# Interface replacements in an antibody Fv against an acetolactate synthase small subunit

The target is the acetolactate synthase small subunit, or possibly one domain of it, from an unclassified Candidatus Omnitrophota: MASERHTISCLVENHFGVLSRVSGLISARGFNIDSLTVSTTEDPTISRMTIVVDADALKLEQVKHQLYRLIDVIDVQELREGAFIDRELLLARVNANGAARAELERVASQFGGKLADAGDRSVVIEASGDTKTLDRLVERLKPHGITKLVRTGRVALEK

Starting Fv: VH: EVQLVESGGGLVQPGGSLRLSCAASGYTFSKGAINWVRQAPGKGLEWVGWIQARTGYPTYAADFKRRFTFSLDTSKSTAYLQMNSLRAEDTAVYYCAKYVSAEEHPFENVMVWGQGTLVTVSS VL: DIQMTQSPSSLSASVGDRVTITCSASQDIGKDLNWYQQKPGKAPKVLIYFASYLLSGVPSRFSGSGSGTDFTLTISSLQPEDFATYYCQQDVVTPLTFGQGTKVEIK

Predicted starting complex, target first:
């Protein structure tokens, strides 16, 4: 079966060791995790994990089942394409010289971002947006030479 | 330590109804799911389903979802299995069970089982 | 659903014998397989989880092996308290499914 990216929203008790349990489960089974983000919710005793997994249908069911059986997990929900809002923050250091710098400013602006730092030989581009938009920005930046790329990973909220 | 105690089994006529209880103790009841598993006399084990204790969201094995309903009373730390339209083939010992962390591999879980309660469906 | 097939359905053995029970899954379940022991009138008890991990307090004569579709429970030297029925169970997806059991009887 073909592998696809899936977004899972997982509510957990906010205790020491919860992230370690989730990562241990993932490691023991070799799930292909694209990103994992975690922060507290409006209830400070509860955290939300947003997990982007690359899986076929059977593997996705396995991931959901394995998460559900962890004692600190309160709820597991798959977020379907088109039924959630997602955002991510990106910082990229990109090689730049005089003429390339102006083009990089234009590219950043096209993606709703900006130059966060400008040096003699490189710039740092900052952008926020949905994961797909930031993926396109990365592809647009690659020809200039990306020397460092930092992405937060997806946060997502159902519509 | 996690303890589960089933009750409410007994003799019931075909077509009848019965509610089983699973009293839980030794942990925070909202953590994790309560599973129901049955075993007909002299037969193997059959998973009936589970209910997530915090959300109340149930998952049923396909053969049971029309006749069986899970519910909770969080104030009593108790899960319930409501069985309706009972048939002779529903005669079994009914267990509740819950995952707990494995001591030596805490990323893994194992099931802790109650003692079971016998349901007999007979004229 | 994932079907679990145990072999043999029963066996007779003497104290001190080496006993091997096999379990086959209808599809790849990785190592998400548990082994249970059940004595008459009692609930099942976990012996082995994650195919090969021995639950704390279970005697070291019990061992489990395998991954994917084929799994084995071995009792290296059968003891009187080991006469019971043994079940494998996949824990990879719902519905959770069990093998039909292997009854180990005294010869």
């Amino acid at each position: 079966m073909a592998s696809e990216r899936h977004t899972i929203s997982c509510l957990v008790e906010n205790h020491f060791g919860v992230l370690s349990r989730v990562s241990g489960l993932i490691s023991a089974r070799g799930f292909n995790i694209d990103s994992l983000t975690v922060s507290t919710t409006e209830d400070p005793t509860i955290s939300r994990m947003t997990i982007v997994v690359d899986a076929d249908a059977l593997k996705l069911e396995q991931v959901k089942h394995q998460l559900y059986r962890l004692i600190d997990v309160i709820d597991v929900q798959e977020l379907r394409e088109g039924a959630f809002i997602d955002r991510e923050l990106l910082l990229a250091r990109v090689n730049a010289n005089g003429a390339a710098r102006a083009e990089l400013e234009r590219v950043a602006s096209q993606f709703g971002g900006k130059l966060a730092d400008a040096g003699d030989r490189s710039v740092v581009i900052e952008a926020s947006g949905d994961t797909k938009t930031l993926d396109r920005l990365v592809e647009r930046l690659k020809p200039h030479g990306i020397t460092k790329l930092v992405r937060t990973g997806r946060v997502a909220l159902e519509k | 330590e996690v303890q589960l105690v089933e009750s409410g089994g007994g003799l019931v006529q075909p077509g009848g109804s019965l509610r089983l209880s699973c009293a839980a103790s030794g942990y925070t009841f909202s953590k994790g799911a309560i599973n129901w598993v049955r075993q007909a006399p002299g037969k193997g084990l059959e998973w009936v389903g589970w209910i997530q204790a915090r959300t109340g969201y149930p998952t049923y094995a396909a053969d049971f979802k029309r006749r069986f309903t899970f519910s909770l009373d969080t104030s009593k730390s108790t899960a319930y299995l409501q069985m309706n339209s009972l048939r002779a083939e529903d005669t079994a010992v009914y267990y509740c069970a819950k995952y707990v962390s494995a001591e030596e591999h805490p990323f893994e879980n194992v099931m802790v089982w109650g003692q079971g309660t016998l349901v007999t469906v007979s004229s | 659903d994932i079907q679990m097939t145990q072999s043999p359905s029963s066996l007779s053995a003497s104290v001190g014998d080496r006993v091997t029970i096999t379990c086959s899954a209808s599809q790849d379940i990785g190592k998400d397989l548990n082994w249970y022991q059940q004595k008459p009138g009692k609930a099942p008890k976990v012996l082995i989880y994650f195919a090969s991990y021995l639950l704390s307090g279970v005697p070291s004569r019990f061992s489990g092996s395998g991954s994917g579709t084929d799994f084995t429970l071995t009792i290296s030297s059968l003891q009187p308290e080991d006469f019971a029925t043994y079940y494998c169970q996949q824990d990879v997806v719902t519905p959770l499914t069990f093998g039909q059991g292997t009854k180990v009887e005294i010869k």

The site spans helical target residues, including R21, R29, H65, Y68 and R69, loop residues L70 to V73, and strand residues E13 and I74. HC and LC mark the binder's heavy and light chains, each numbered sequentially; unprefixed residues belong to the target. All structures and binding effects come from computation, not measurement. Each candidate is built on, and compared with, the best design so far, called the incumbent.

## 1. HC Q52->M

Variant HC Q52->M shows no change in predicted affinity. In CDR-H2, methionine rests against Y68 as glutamine does, so the more hydrophobic side chain appears to add nothing. The starting design remains the incumbent.

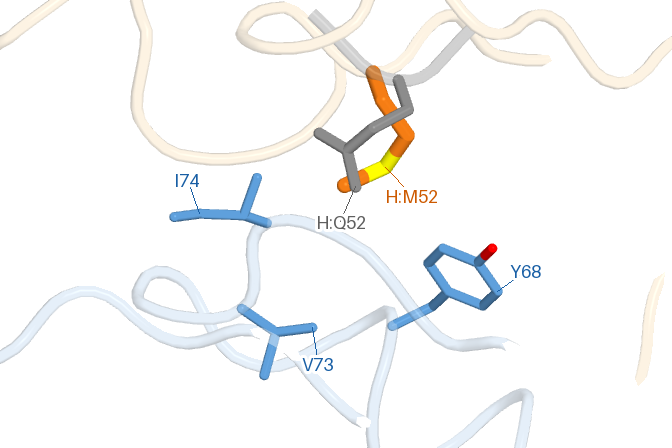
HC Q52->M near Y68, V73 and I74, with the old side chain gray, the new one orange and target residues blue. In every panel, a dashed line is a polar contact in that particular model; the text follows the consensus of the predictions, so the two can differ.

## 2. HC K31->D/R54->V/Y99->P

For the HC K31->D/R54->V/Y99->P variant, predicted affinity falls sharply. In the incumbent, HC K31 (CDR-H1) forms a salt bridge with D72, HC R54 (CDR-H2) pairs with E13, and HC Y99 (CDR-H3) lies against R69. The candidate cannot be placed reliably and is discarded. Removing positive charge opposite acidic residues is plausibly costly, as is constraining CDR-H3 with proline, but the effects cannot be separated.

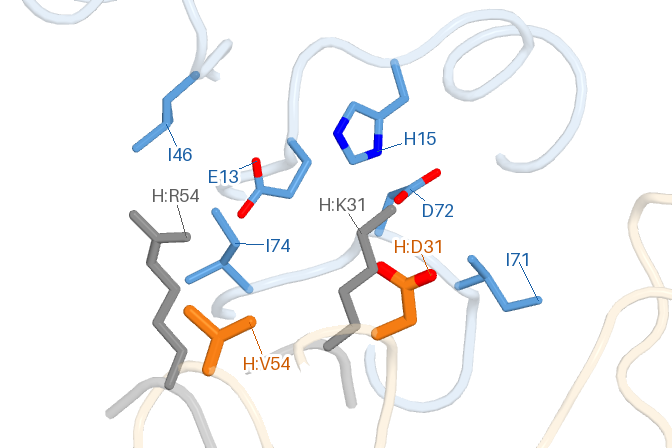
HC K31->D/R54->V with E13, H15, I46, I71, D72 and I74.

## 3. HC Y99->I/N109->D and LC D91->T

Introducing HC Y99->I/N109->D and LC D91->T is predicted to lower binding. All the original residues engage R69: HC Y99 by packing, HC N109 (CDR-H3) by a hydrogen bond to its backbone, and LC D91 (CDR-L3) by a salt bridge. The candidate's binding geometry is uncertain, so disruption around R69 is only a likely explanation. The incumbent stands.

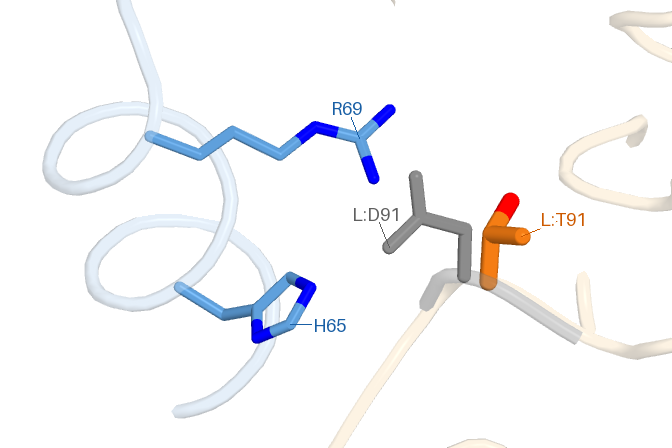
LC D91->T with H65 and R69.

## 4. HC S101->R and LC V92->I/T94->G

The variant combining HC S101->R and LC V92->I/T94->G gains predicted affinity. In CDR-L3, LC I92 keeps valine's packing on Q62 and adds a backbone hydrogen bond to Q66. The backbone of LC G94 bonds to H65, which threonine only grazes. In CDR-H3, HC R101 trades serine's hydrogen bond to R21 for packing on R21 and I71, despite bringing like charges together.

Elsewhere, HC R54 gains a salt bridge with D43, while HC K31 loses its bridge with D72. No replacement can be credited alone, and all three enter the incumbent.

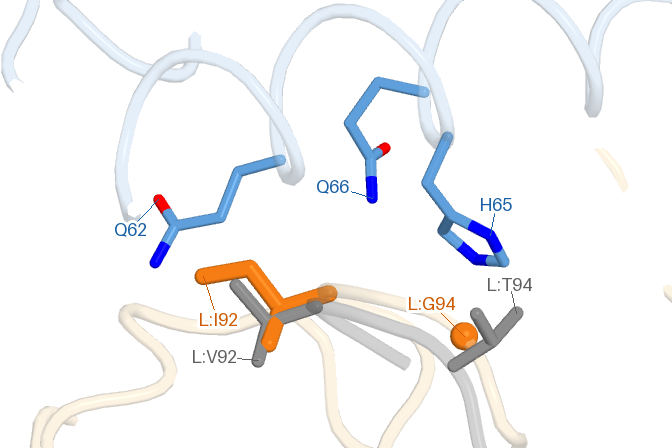
LC V92->I/T94->G with Q62, H65 and Q66.

## 5. HC N109->T

For the HC N109->T variant, predicted affinity rises. Asparagine now only brushes R69, L70 and I71, whereas threonine hydrogen-bonds with both the side chain and backbone of R69. The compact hydroxyl-bearing residue may fit here better, offsetting lost contacts that include the bond from LC G94 to H65. The replacement is carried forward.

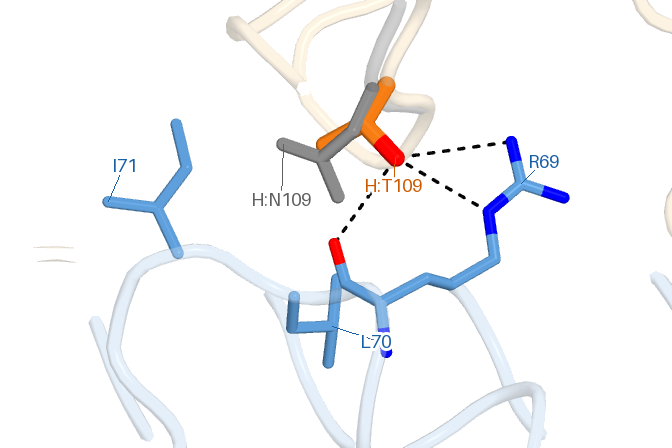
HC N109->T with R69, L70 and I71.

## 6. LC V93->M

Introducing LC V93->M is expected to leave binding intact. Valine in CDR-L3 contacts E61 and Q62; the longer methionine keeps Q62 and exchanges E61 for L58. The trade appears even, and valine stays.

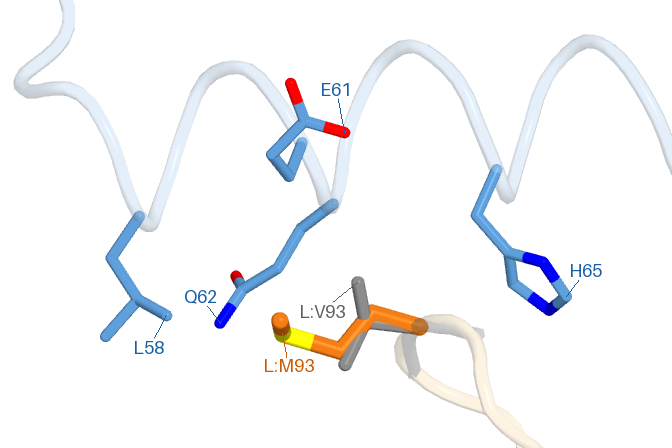
LC V93->M with L58, E61, Q62 and H65.

## 7. LC L96->F

Variant LC L96->F shows a loss in computed affinity. This CDR-L3 leucine makes marginal contact with H65, and phenylalanine makes no persistent contact with the target. Although LC G94 regains its bond to H65, HC E108 (CDR-H3) loses its salt bridge with R69 and HC K31 its hydrogen bond to H15. The bulkier ring may disturb neighbouring loops. Leucine is retained.

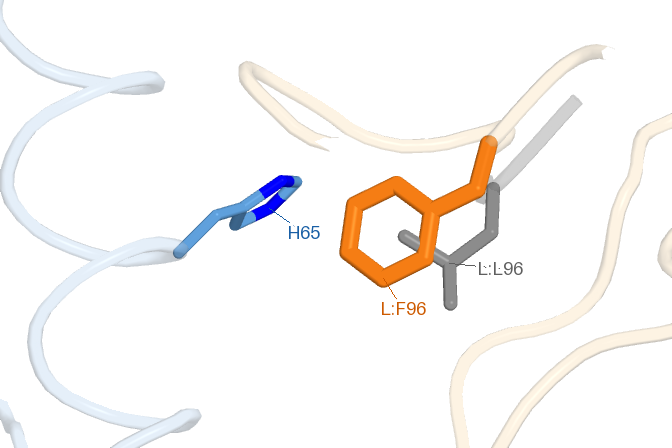
LC L96->F with H65.

## 8. HC Y57->W

For the HC Y57->W variant, predicted affinity stays level. Neither aromatic residue at this CDR-H2 position touches the target consistently, which probably explains why a larger ring achieves nothing. The incumbent is unchanged.

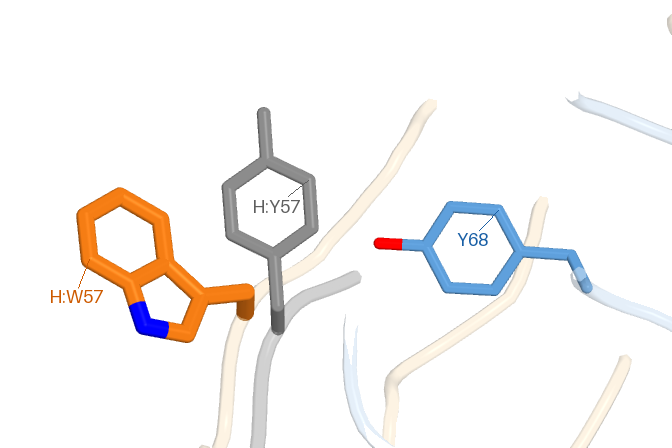
HC Y57->W with Y68.

## 9. LC D32->N

Introducing LC D32->N is predicted to weaken binding. The CDR-L1 aspartate forms salt bridges with R29 and R69, while asparagine offers only a hydrogen bond to R29. HC E108 also loses its bridge with R69, and LC D91 loses contacts with H65 and R69. Because the side chains are similar in size, the result suggests that these arginines favor a negative charge. Aspartate is kept.

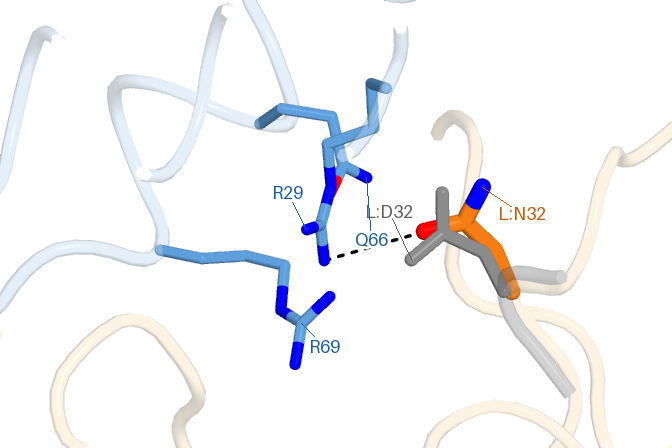
LC D32->N with R29, Q66 and R69.

## 10. LC I92->L

Variant LC I92->L shows essentially unchanged predicted affinity. Leucine preserves both the packing on Q62 and the backbone hydrogen bond to Q66, so side-chain branching seems unimportant here. Isoleucine stays.

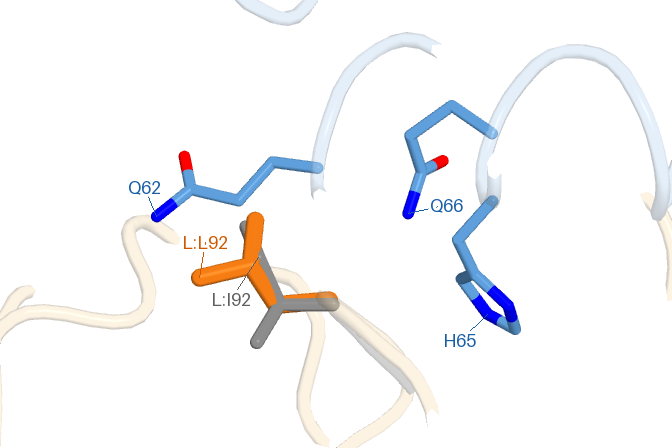
LC I92->L with Q62, H65 and Q66.

## 11. HC F107->Y

For the HC F107->Y variant, computed affinity holds steady. The CDR-H3 phenylalanine lies against R21 and G24, where glycine's lack of a side chain leaves room for a ring. Tyrosine also reaches S20, but its hydroxyl finds no hydrogen-bond partner on the target. It is not adopted.

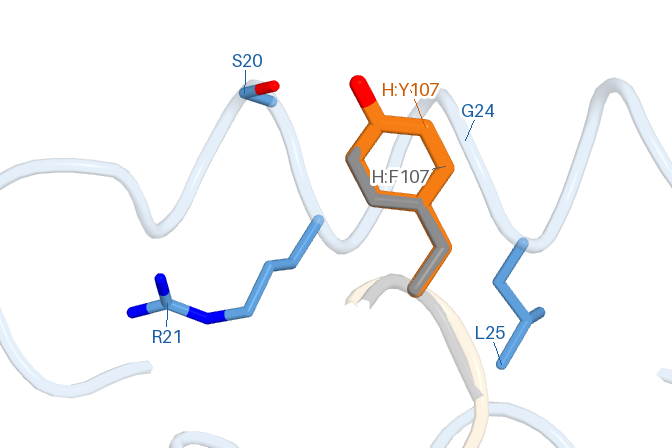
HC F107->Y with S20, R21, G24 and L25.

## 12. HC V100->A and LC D91->N/I92->V

Introducing HC V100->A and LC D91->N/I92->V is predicted to lower binding greatly. The modelled Fv binds in a different position. LC N91 only skims I71, giving up aspartate's salt bridge with R69 and hydrogen bonds to H65 and Q66. LC V92 moves from Q62 and Q66 to R21 and I71, and HC A100 (CDR-H3) loses valine's faint contact with I71. HC R54 also parts from E13.

Neutralizing LC D91 is a plausible cause, since valine at LC 92 is compatible with the starting arrangement, but this candidate does not isolate it. The incumbent stands.

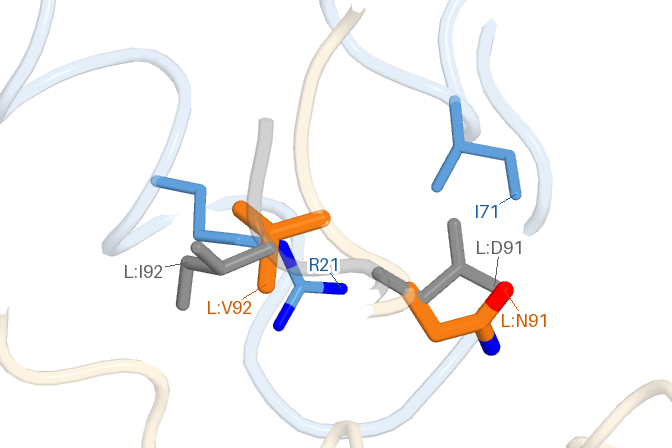
LC D91->N/I92->V with R21 and I71, the old binder superposed on the new pose.

## 13. LC I92->T

Variant LC I92->T shows no appreciable change in predicted affinity. Threonine loses the packing on Q62 but keeps the backbone hydrogen bond to Q66, suggesting that the main chain matters more than the side chain. The bonds from LC D32 to R69 and HC K31 to H15 also lapse without evident cost. Isoleucine is retained.

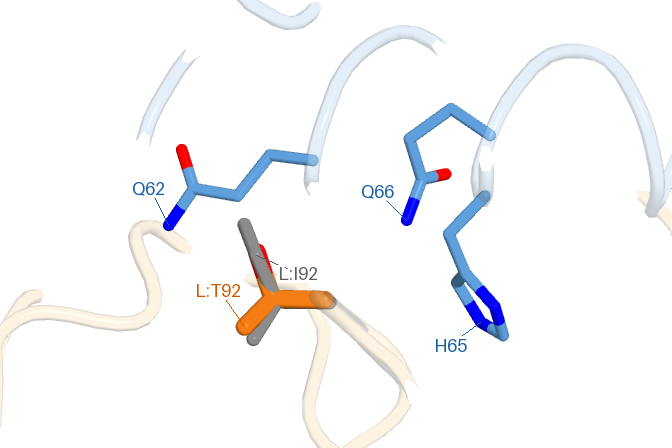
LC I92->T with Q62, H65 and Q66.

## 14. HC Q52->K

For the HC Q52->K variant, predicted affinity rises. In the incumbent, glutamine lies against Y68 and hydrogen-bonds to the backbone of V73 and I74. Lysine bonds to the backbone of Y68 and V73 while packing on Y68 and I74. Its charged amine probably suits these carbonyls better than a neutral amide, and methionine has no equivalent group.

HC W50 (CDR-H2) also gains contact with R69 and LC G94 recovers its bond to H65, although HC T109 loses its backbone-mediated bonds with R69. The candidate becomes the incumbent.

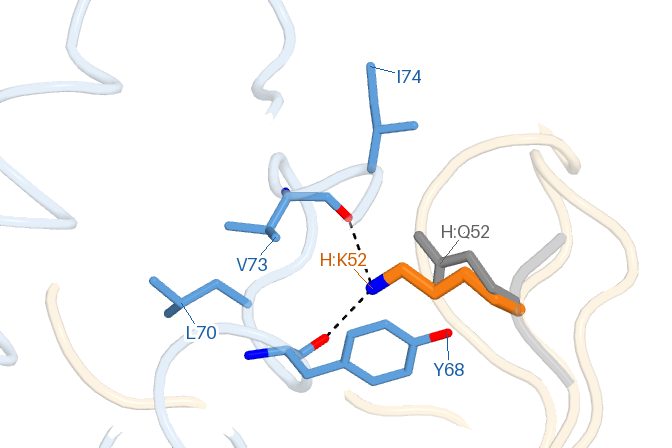
HC Q52->K with Y68, L70, V73 and I74.

## 15. HC F107->W

Introducing HC F107->W is predicted to raise binding. Tryptophan keeps the contacts with R21 and G24 and extends to L25. Covering this hydrophobic residue may explain why indole helps where tyrosine does not. The replacement is carried forward.

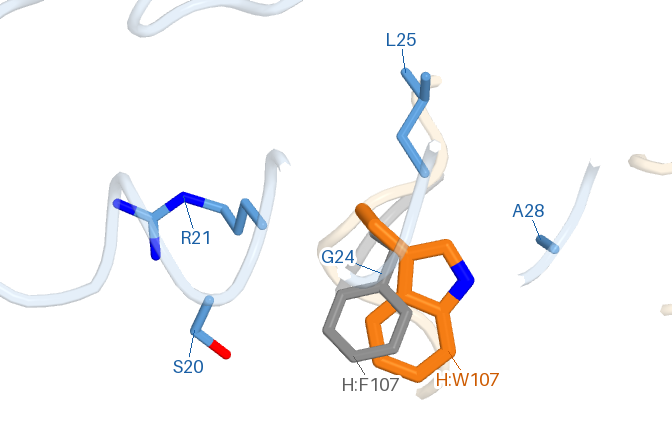
HC F107->W with S20, R21, G24, L25 and A28.

## 16. HC Y57->F

Variant HC Y57->F shows no change in predicted affinity. Both rings merely graze Y68, so the hydroxyl appears dispensable. Tyrosine stays.

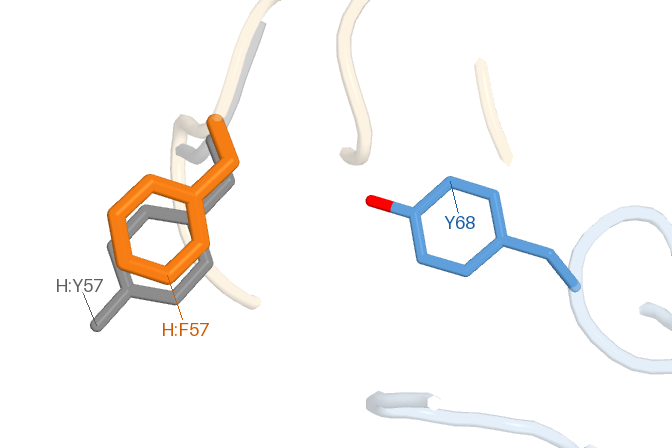
HC Y57->F with Y68.

## Final design

The best design is candidate 15: VH: EVQLVESGGGLVQPGGSLRLSCAASGYTFSKGAINWVRQAPGKGLEWVGWIKARTGYPTYAADFKRRFTFSLDTSKSTAYLQMNSLRAEDTAVYYCAKYVRAEEHPWETVMVWGQGTLVTVSS VL: DIQMTQSPSSLSASVGDRVTITCSASQDIGKDLNWYQQKPGKAPKVLIYFASYLLSGVPSRFSGSGSGTDFTLTISSLQPEDFATYYCQQDIVGPLTFGQGTKVEIK

It carries HC Q52->K/S101->R/F107->W/N109->T and LC V92->I/T94->G. Its interface is modelled with confidence, and it is predicted to bind far better than the starting Fv. In this complex, HC K52 also bonds to the L70 backbone, HC R101 pairs with D72, and HC T109 rests against I71.

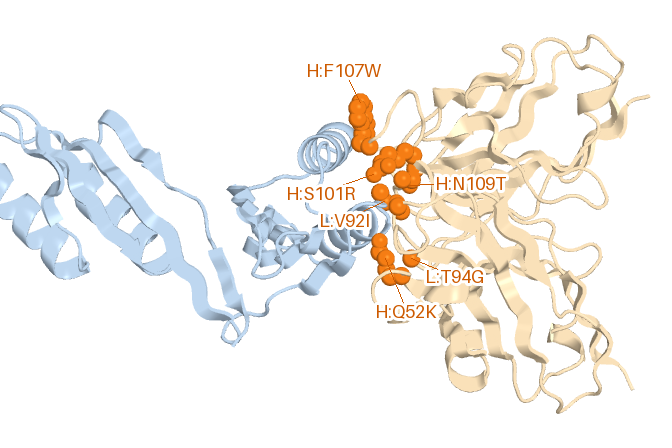
The final complex, with the target pale blue, the binder pale orange and side chains that differ from the start as orange spheres.

## What the predictions favor

The predictions favor acidic side chains facing R29 and R69. LC D32 and HC E108 pair with both arginines, and LC D91 pairs with R69 while bonding to H65 and Q66. Only LC D32 has a single replacement supporting its role. HC W50 and HC Y99 add aromatic packing around R69.

Lysine is preferred at HC 52, facing the backbone from Y68 to V73, as is tryptophan at HC 107, over R21, G24 and L25, and threonine at HC 109. HC R54 and HC R101 complement E13 and D72, although neither is tested alone. LC 92 and LC G94 contribute backbone hydrogen bonds. The side chains tried singly at LC 92, LC 93 and HC 57 make little difference.

The predictions argue against neutralizing LC D32 or placing a bulky ring at LC 96. Less certainly, because the evidence comes from combined replacements, they also disfavor removing LC D91, HC Y99 or the positive charges at HC 31 and HC 54.